Interviewer: Which surface does this antibody fragment cover? The target comes from erythronolide synthase, modules 5 and 6, of the Mycobacterium ulcerans group.

Target: MMGAGLSNIDSGELDERQLADWLIGKVGLYLNMSPGSVDVDLPLPECGIDSAMSLSLCADLQREHGIEADATIVWDYPTIRAMAAHLMSGEF

Starting design: VH: EVQLVQSGAEVKKPGESLKISCKGSGYKYVFTLDGWVRQMPGKGLEWMGMIFPSDGGAYYSEKFKVQVTISADKSISTAYLQWSSLKASDTAMYYCARPPVELDGNHFYWGQGTLVTVSS VL: DIVMTQTPLSLSVTPGQPASISCRSSQSLLASNGKNMLHWYLQKPGQSPQLLIYEASNRASGVPDRFSGSGSGTDFTLKISRVEAEDVGVYYCMQDLQLLPTFGQGTKVEIK

This is the structural model for those sequences.
């Protein structure tokens, strides 16, 4: 509902690099990994991201950026780089 | 250029409250983690905790979890370390630091330090 | 918590002589991205810590080539091929594998 696009993002001008940095931070928090140890090109399920964490990620995307994402996003766009690119393409 | 600028030195008495700050610039603050490091006089460096300003979550080492509060005001790109009641044993140098991220060139950034002196 | 153990805790060195500092972690610091998440810092008297070596073996910008780092997994070494007067200070290893880093105890390097 409030996530029907990027209209509710607090920063207004989120770019792909900023979203990738945010994803790096979130994945680190979920997995107890430092940002520097997170591989932006390694599939997230192989890093240990599970379905519960994927749901948390989707909730955080909506809450913090106003982005509505399908709970399957971790499998459909399974790297941080791919996910950031997809979410910024405007086709979701 | 990434910079972390800390508030100035403090001289306090036991029992007083204190909040020191670390202002980040040169990056989008809400998208990274920032942390605090303590160095007691003549002692080594110890990580106290981290904050992710986007969700407001602070993550503490067990040693410091009850002793301090880490917070952030993302609107001004500032993290805080605060005590509700200072003790003489809180006398130390406090650094803020930002751990590296891959897309930011994997550089650690450190503030200049804030000396806190707590004495009667 | 990952425990970082440095040896020795103190060195007294004649200028021009080599120095070697060992750092051992309680678990492997090899991250899934292939990097050893171990960094070396120097804190000169009265200064903030400064990065010397990142990811076990890479010299930070401006660090002289007399400093080198090596090791993998749980055992890491910092070497100074010829200690100079400006190298005085405390050397720390630090793991940055997990969300919250941890430091070794520090190795104080003094001129004899």
């Amino acid at each position: 509902m409030m996530g029907a696009g990027l209209s509710n993002i607090d920063s207004g001008e989120l770019d792909e690099r900023q979203l990738a940095d945010w994803l790096i931070g979130k994945v680190g928090l979920y997995l107890n990994m430092s940002p520097g140890s997170v591989d932006v090109d390694l599939p997230l399920p192989e890093c240990g991201i599970d379905s519960a964490m994927s749901l948390s990620l989707c909730a955080d995307l909506q809450r913090e950026h106003g982005i509505e994402a399908d709970a399957t996003i971790v499998w459909d766009y399974p790297t941080i780089r791919a996910m950031a690119a997809h979410l910024m393409s405007g086709e979701f | 250029e990434v910079q972390l600028v800390q508030s100035g030195a403090e001289v306090k008495k036991p029992g007083e409250s204190l909040k020191i700050s670390c202002k980040g610039s040169g990056y989008k603050y809400v998208f990274t983690l920032d942390g605090w490091v303590r160095q007691m006089p003549g002692k080594g460096l110890e990580w106290m905790g981290m904050i992710f300003p986007s969700d407001g979550g602070a993550y503490y080492s067990e040693k410091f979890k009850v002793q301090v509060t880490i917070s952030a005001d993302k609107s001004i790109s500032t993290a805080y370390l605060q005590w509700s009641s200072l003790k003489a044993s809180d006398t130390a140098m406090y650094y803020c630091a930002r751990p590296p991220v891959e897309l930011d060139g994997n550089h650690f950034y450190w503030g200049q330090g804030t000396l806190v002196t707590v004495s009667s | 918590d990952i425990v970082m153990t440095q040896t020795p805790l103190s060195l007294s060195v004649t200028p021009g002589q080599p120095a070697s500092i060992s750092c051992r972690s309680s678990q492997s610091l090899l991250a899934s991205n292939g990097k050893n998440m171990l960094h070396w810092y120097l804190q000169k008297p009265g200064q903030s810590p400064q990065l010397l070596i990142y990811e076990a073996s890479n010299r930070a910008s401006g660090v002289p080539d007399r400093f080198s780092g090596s090791g993998s997994g749980t055992d890491f070494t910092l070497k100074i091929s010829r200690v100079e007067a400006e190298d005085v200070g405390v050397y720390y290893c630090m793991q940055d594998l997990q969300l919250l880093p941890t430091f070794g105890q520090g190795t104080k390097v003094e001129i004899k």

Designer: It covers a helical face and a neighboring loop. The heavy chain lies across target Trp22, Lys26 and Leu29, while the light chain follows the loop from Asn32 to Asp39. Numbering is sequential along each chain, not an antibody scheme. All structures and binding effects here are computed, with no experimental test.

Interviewer: The starting design is our first reference. What comes of valine in place of heavy Tyr59 and threonine in place of light Leu99?

Designer: Predicted affinity is about unchanged, so the reference stays. Both original side chains rest against target Leu29, and that packing largely disappears. Threonine adds hydrogen bonds to the backbone of target Gly28 and Met33, which may compensate.

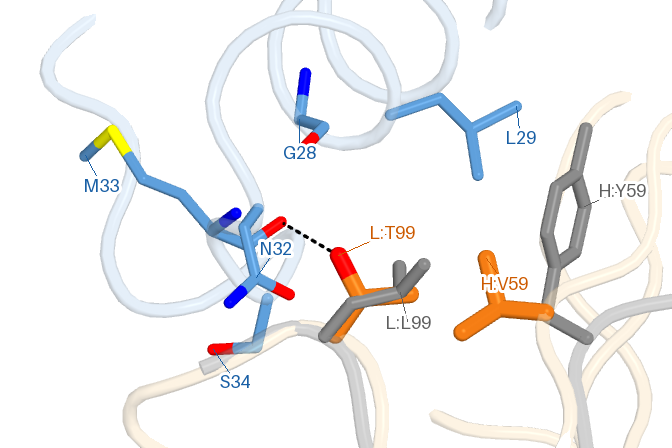
Light Thr99 and heavy Val59 near target Leu29 and Asn32, with old side chains gray, new ones orange and target residues blue. Here and below, any dashes link polar atoms that lie close in one sampled model; a bond that most other predictions lack is treated as absent in the text.

Interviewer: And asparagine in place of heavy Asp55, with glutamate in place of heavy Pro100?

Designer: That scores below the reference. Neutral asparagine relieves a like-charge approach to target Glu64 but gives up the salt bridge to Lys26. Position 100 loses its backbone hydrogen bond to target Gly36, and the binder shifts. Either loss could matter.

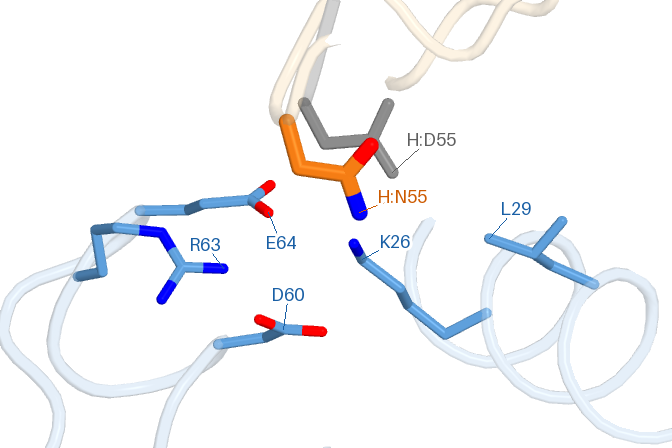
Asparagine in place of heavy Asp55, near target Lys26 and Glu64.

Interviewer: What about aspartate in place of heavy Phe31 and tyrosine in place of light Leu99?

Designer: The pair is expected to hurt. Phenylalanine touches target Leu14, Gln18, Trp22 and His65. Aspartate keeps only Trp22, hydrogen-bonding to it, and brings negative charge near Glu64. Tyrosine preserves leucine's contacts, so I suspect the aspartate.

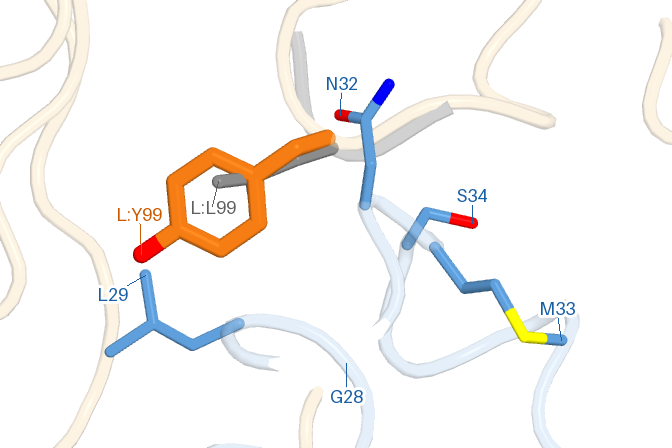
Tyrosine in place of light Leu99, near target Gly28, Leu29 and Asn32.

Interviewer: Suppose asparagine in place of heavy Asp55 comes with glutamine in place of light Leu99?

Designer: Predicted affinity is far lower. The salt bridge to target Lys26 goes again, and glutamine trades packing against Leu29 and Asn32 for hydrogen bonds to the target backbone. Threonine makes similar bonds in a trial that breaks even, so those alone don't explain the drop.

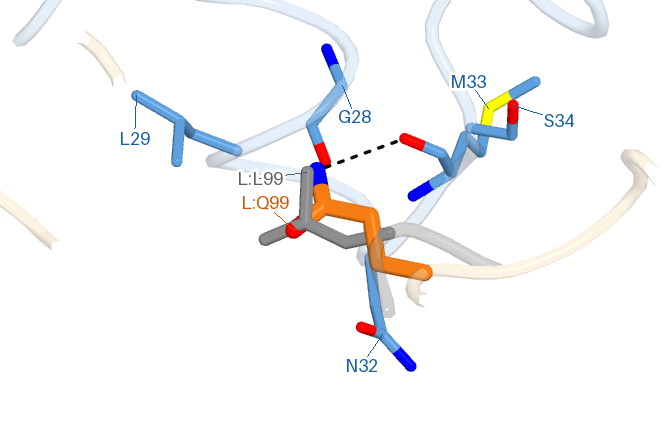
Glutamine in place of light Leu99, near target Gly28 and Met33.

Interviewer: How does threonine in place of light Leu97 fare with serine in place of light Leu99?

Designer: It comes out far behind in the prediction. Position 97 keeps its backbone bonds to target Ser34 and Ser37. The small serine bonds to target Asn32 but no longer reaches Leu29, and heavy Phe52 and Ser54 lose target Trp22. A looser hold on that helix may be the cost.

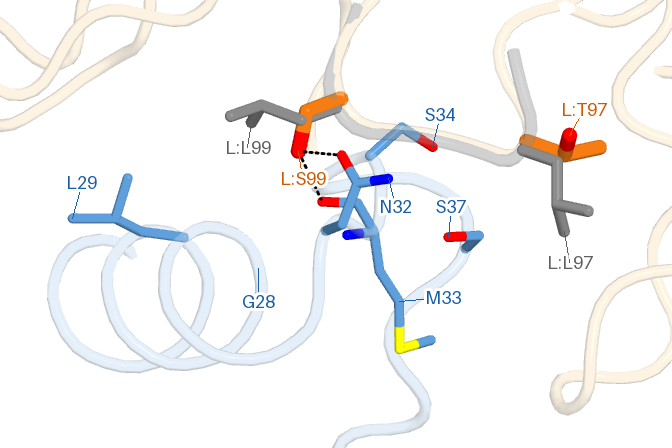
The light Ser99 and Thr97 replacements, near target Asn32, Ser34 and Ser37.

Interviewer: And arginine in place of heavy Ser54, plus phenylalanine in place of heavy Tyr59?

Designer: They score level with the reference and aren't kept. Serine hydrogen-bonds to target Trp22 and Glu64, whereas arginine forms a salt bridge with Glu64 and bonds to its backbone. The binder moves and position 59 leaves target Leu29, so gains and losses plausibly cancel.

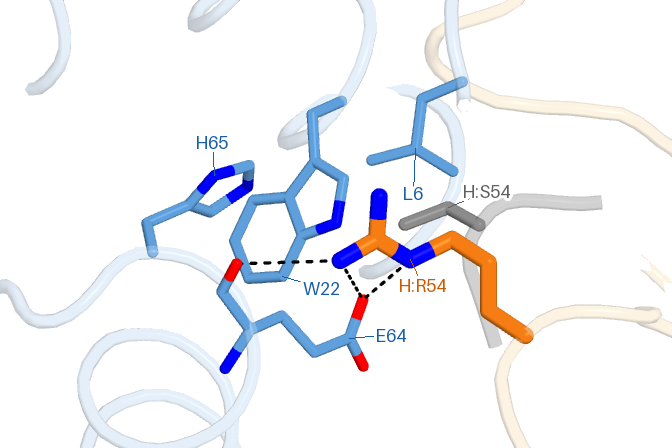
Arginine in place of heavy Ser54, near target Trp22 and Glu64.

Interviewer: What happens with phenylalanine in place of heavy Asp55 and threonine in place of light Lys35?

Designer: The design is less likely to bind, by the model. The ring lies against target Lys26, Leu29 and Glu64 but cannot form aspartate's salt bridge, and heavy Phe52 and Ser54 lose contacts as the pose changes. Light position 35 gives up only a glancing touch on target Gly36.

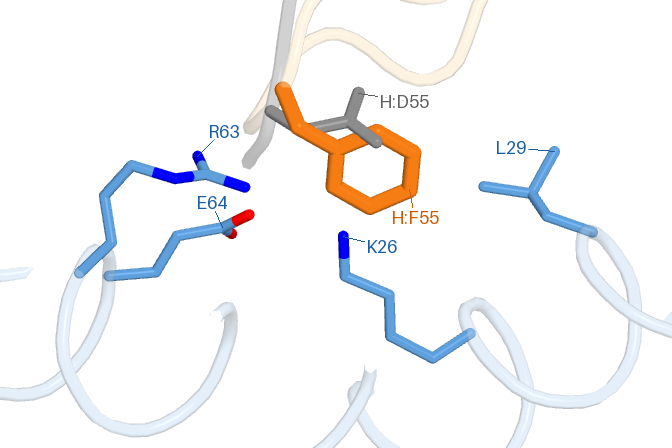
Phenylalanine in place of heavy Asp55, near target Lys26, Leu29 and Glu64.

Interviewer: How about serine in place of light Asn33 with glutamine in place of light Leu99?

Designer: That trial scores far below the reference. Asparagine hydrogen-bonds to the backbone of target Gly36 and Ser37, and leucine covers Leu29 and Asn32, so both ends of the loop may be affected. The variant can't be placed reliably, leaving its contacts unknown.

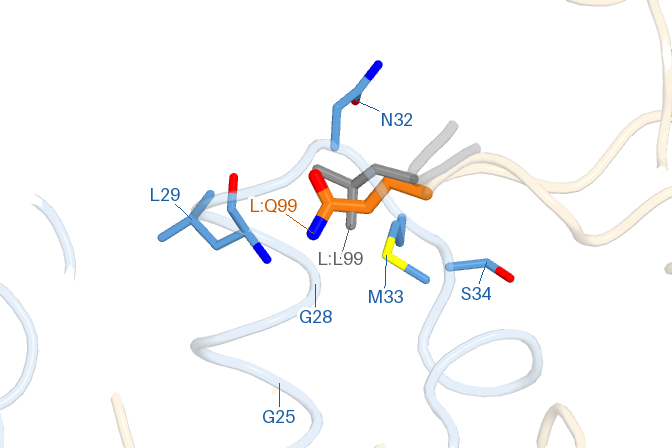
Glutamine in place of light Leu99, with target Leu29 and Asn32.

Interviewer: What of serine in place of heavy Glu102 and phenylalanine in place of light Leu97?

Designer: Predicted affinity is higher, and this becomes the reference. Glutamate sits near target Asp39, whereas neutral serine only brushes the target, so relief of repulsion is a plausible reason. Phenylalanine keeps the backbone bonds at position 97 and adds another to target Ser34, though light Asn33 loses its bond to Ser37. Neither replacement can take sole credit.

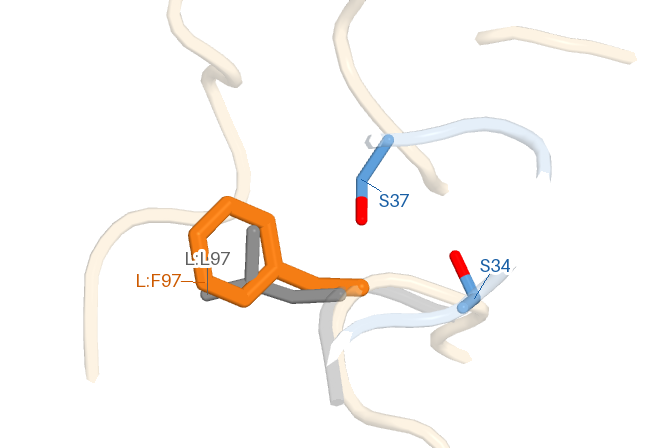
Phenylalanine in place of light Leu97, near target Ser34 and Ser37.

Interviewer: From there, what do arginine in place of light Asn33 and glycine in place of light Leu99 do?

Designer: They make binding far less likely, by the model. Bulky arginine replaces the residue bonded to target Gly36, and glycine has no side chain to cover Leu29. The predicted arrangement is too uncertain to show what forms instead.

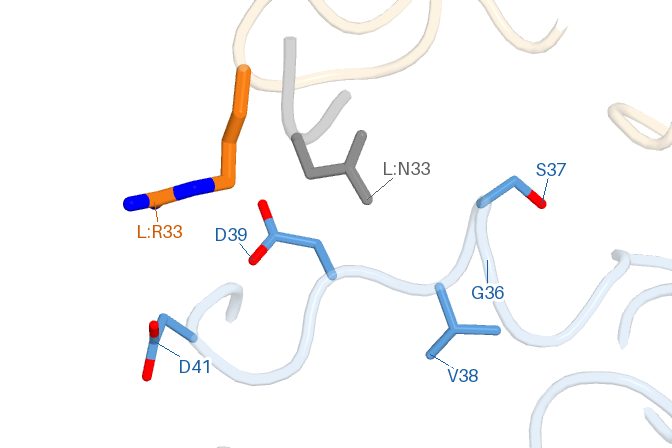
Arginine in place of light Asn33, laid onto the earlier pose beside target Gly36 and Asp39.

Interviewer: And glutamate back in place of heavy Ser102, with proline in place of heavy His107?

Designer: This comes out behind in the prediction. Glutamate merely grazes target Arg17, the binder shifts, and heavy Phe31 loses target Leu14 and Gln18. Position 107 has no stable target contact either way, though proline might reshape the binder's loop.

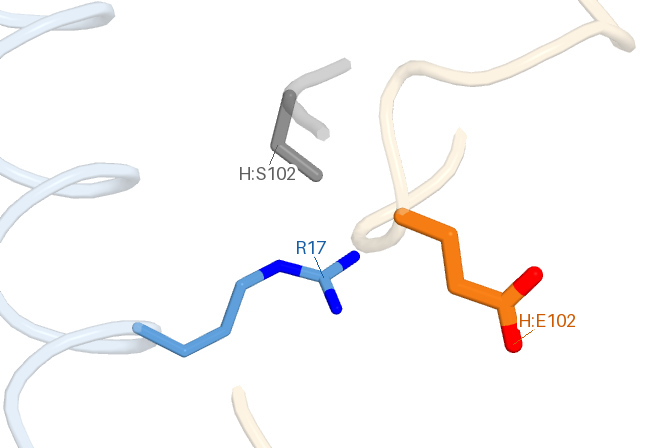
Glutamate in place of heavy Ser102 near target Arg17, with the old binder laid onto the new pose.

Interviewer: What about histidine in place of heavy Phe31 and tryptophan in place of heavy Leu103?

Designer: Together they are expected to hurt. The more polar histidine only skims the patch around target Trp22 that phenylalanine covers. Tryptophan reaches target Arg17 and Ala20 but gives up leucine's contact with Val40.

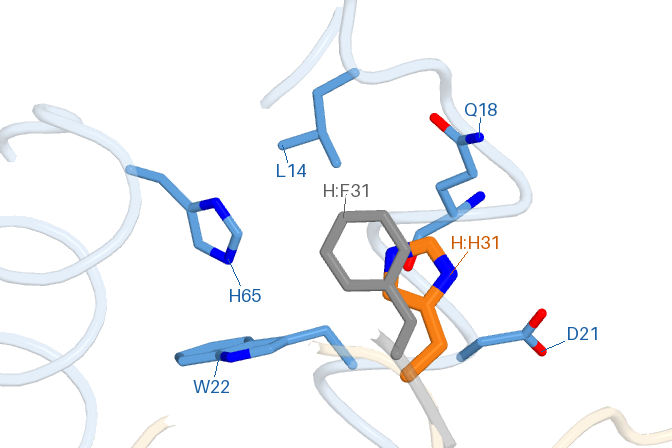
Histidine in place of heavy Phe31, near target Leu14, Gln18 and Trp22.

Interviewer: And histidine in place of heavy Phe31 with isoleucine in place of heavy Leu103?

Designer: That also scores below the reference. Isoleucine keeps target Val40 and adds Ile24 and a backbone hydrogen bond to Asp21. Histidine retains only target Trp22 in a shifted pose, making it the likelier liability.

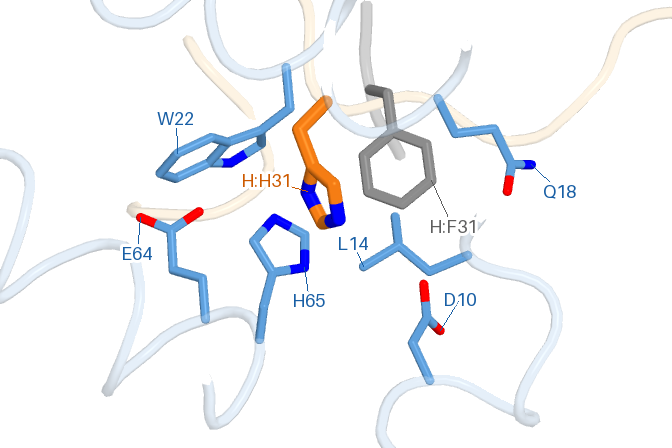
Histidine in place of heavy Phe31, near target Trp22, Glu64 and His65.

Interviewer: How do isoleucine in place of heavy Pro100 and serine in place of light Asp96 compare?

Designer: Predicted affinity is lower. Isoleucine loses proline's faint contact with target Pro35 and Gly36, while serine keeps a backbone bond to Ser34 and adds one to Ser37. The binder resettles, gaining some packing, but heavy Phe31 loses target Leu14 and Gln18, which may outweigh it.

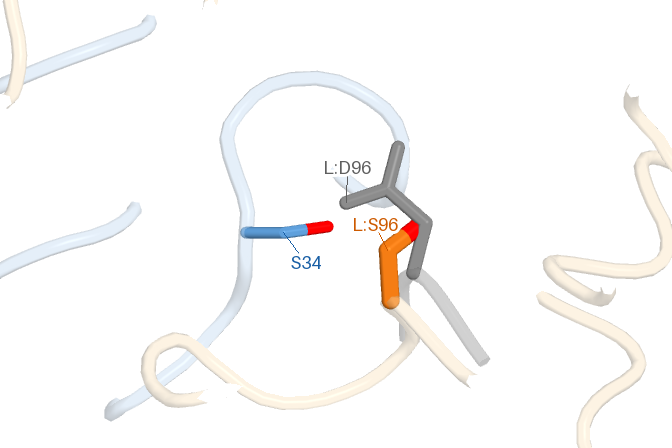
Serine in place of light Asp96, near target Ser34.

Interviewer: What follows from histidine in place of heavy Phe31 and leucine in place of heavy Tyr59?

Designer: The design falls behind in the prediction. Neither new residue holds a lasting contact, so aromatic packing is lost at both target Trp22 and Leu29. Light Leu99 also loses its backbone bond to target Asn32.

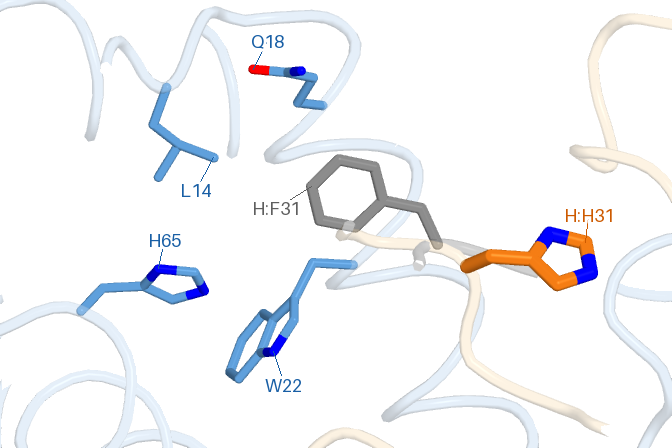
Histidine in place of heavy Phe31, with target Leu14, Trp22 and His65.

Interviewer: And glutamine in place of heavy Pro99 with isoleucine in place of heavy Leu103?

Designer: That scores above the reference, and both are kept. Glutamine reaches target Pro35, where proline has no consistent contact. Isoleucine retains target Val40 and adds Arg17 and a backbone bond to Asp21. Between them, heavy Val101 settles onto target Ile24 and Pro35, suggesting the whole loop fits more closely.

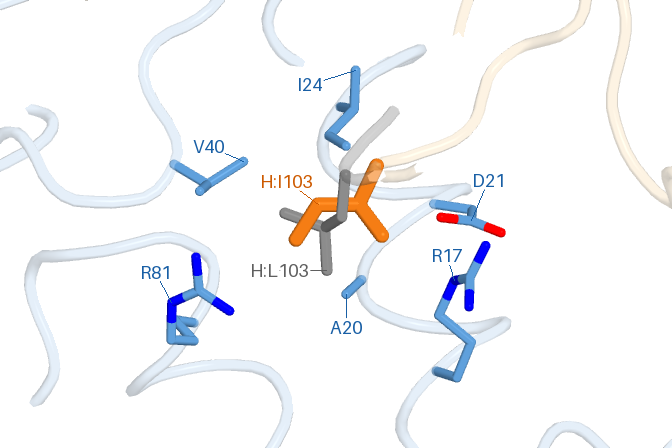
Isoleucine in place of heavy Leu103, near target Arg17, Asp21 and Val40.

Interviewer: Which design is best overall?

Designer: That one, with predicted affinity far higher than at the start. It carries heavy Gln99, Ser102 and Ile103, and light Phe97.

Final design: VH: EVQLVQSGAEVKKPGESLKISCKGSGYKYVFTLDGWVRQMPGKGLEWMGMIFPSDGGAYYSEKFKVQVTISADKSISTAYLQWSSLKASDTAMYYCARQPVSIDGNHFYWGQGTLVTVSS VL: DIVMTQTPLSLSVTPGQPASISCRSSQSLLASNGKNMLHWYLQKPGQSPQLLIYEASNRASGVPDRFSGSGSGTDFTLKISRVEAEDVGVYYCMQDFQLLPTFGQGTKVEIK

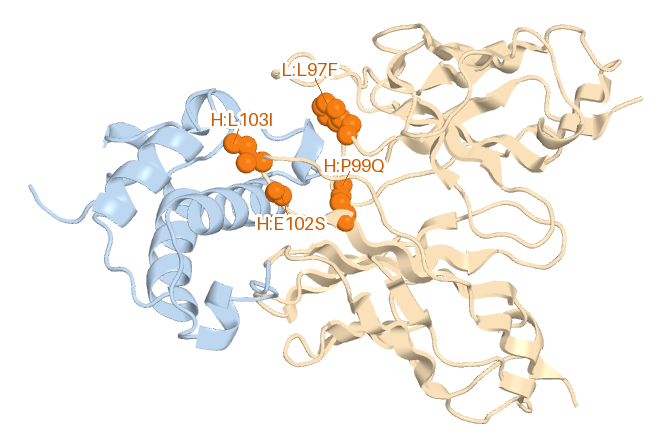
The final complex, with the target pale blue, the binder pale orange and replaced side chains as orange spheres.

Interviewer: So what does this target want from a binder?

Designer: The predictions favor a nonpolar ring at heavy 31 against target Trp22 and its neighbors, and an acid at heavy 55 facing Lys26. Along the target loop, they favor asparagine at light 33, leucine at light 99 and backbone hydrogen bonds from light 96 and 97. In the third heavy-chain binding loop, they prefer glutamine at 99 on target Pro35, a small neutral residue at 102, where serine ends up bonded to Arg17, and a branched hydrophobe at 103 on Val40.

They disfavor histidine or aspartate at heavy 31, an acid at heavy 102, and serine, glycine or glutamine at light 99. Since the replacements all come in pairs, each single-position preference remains an inference.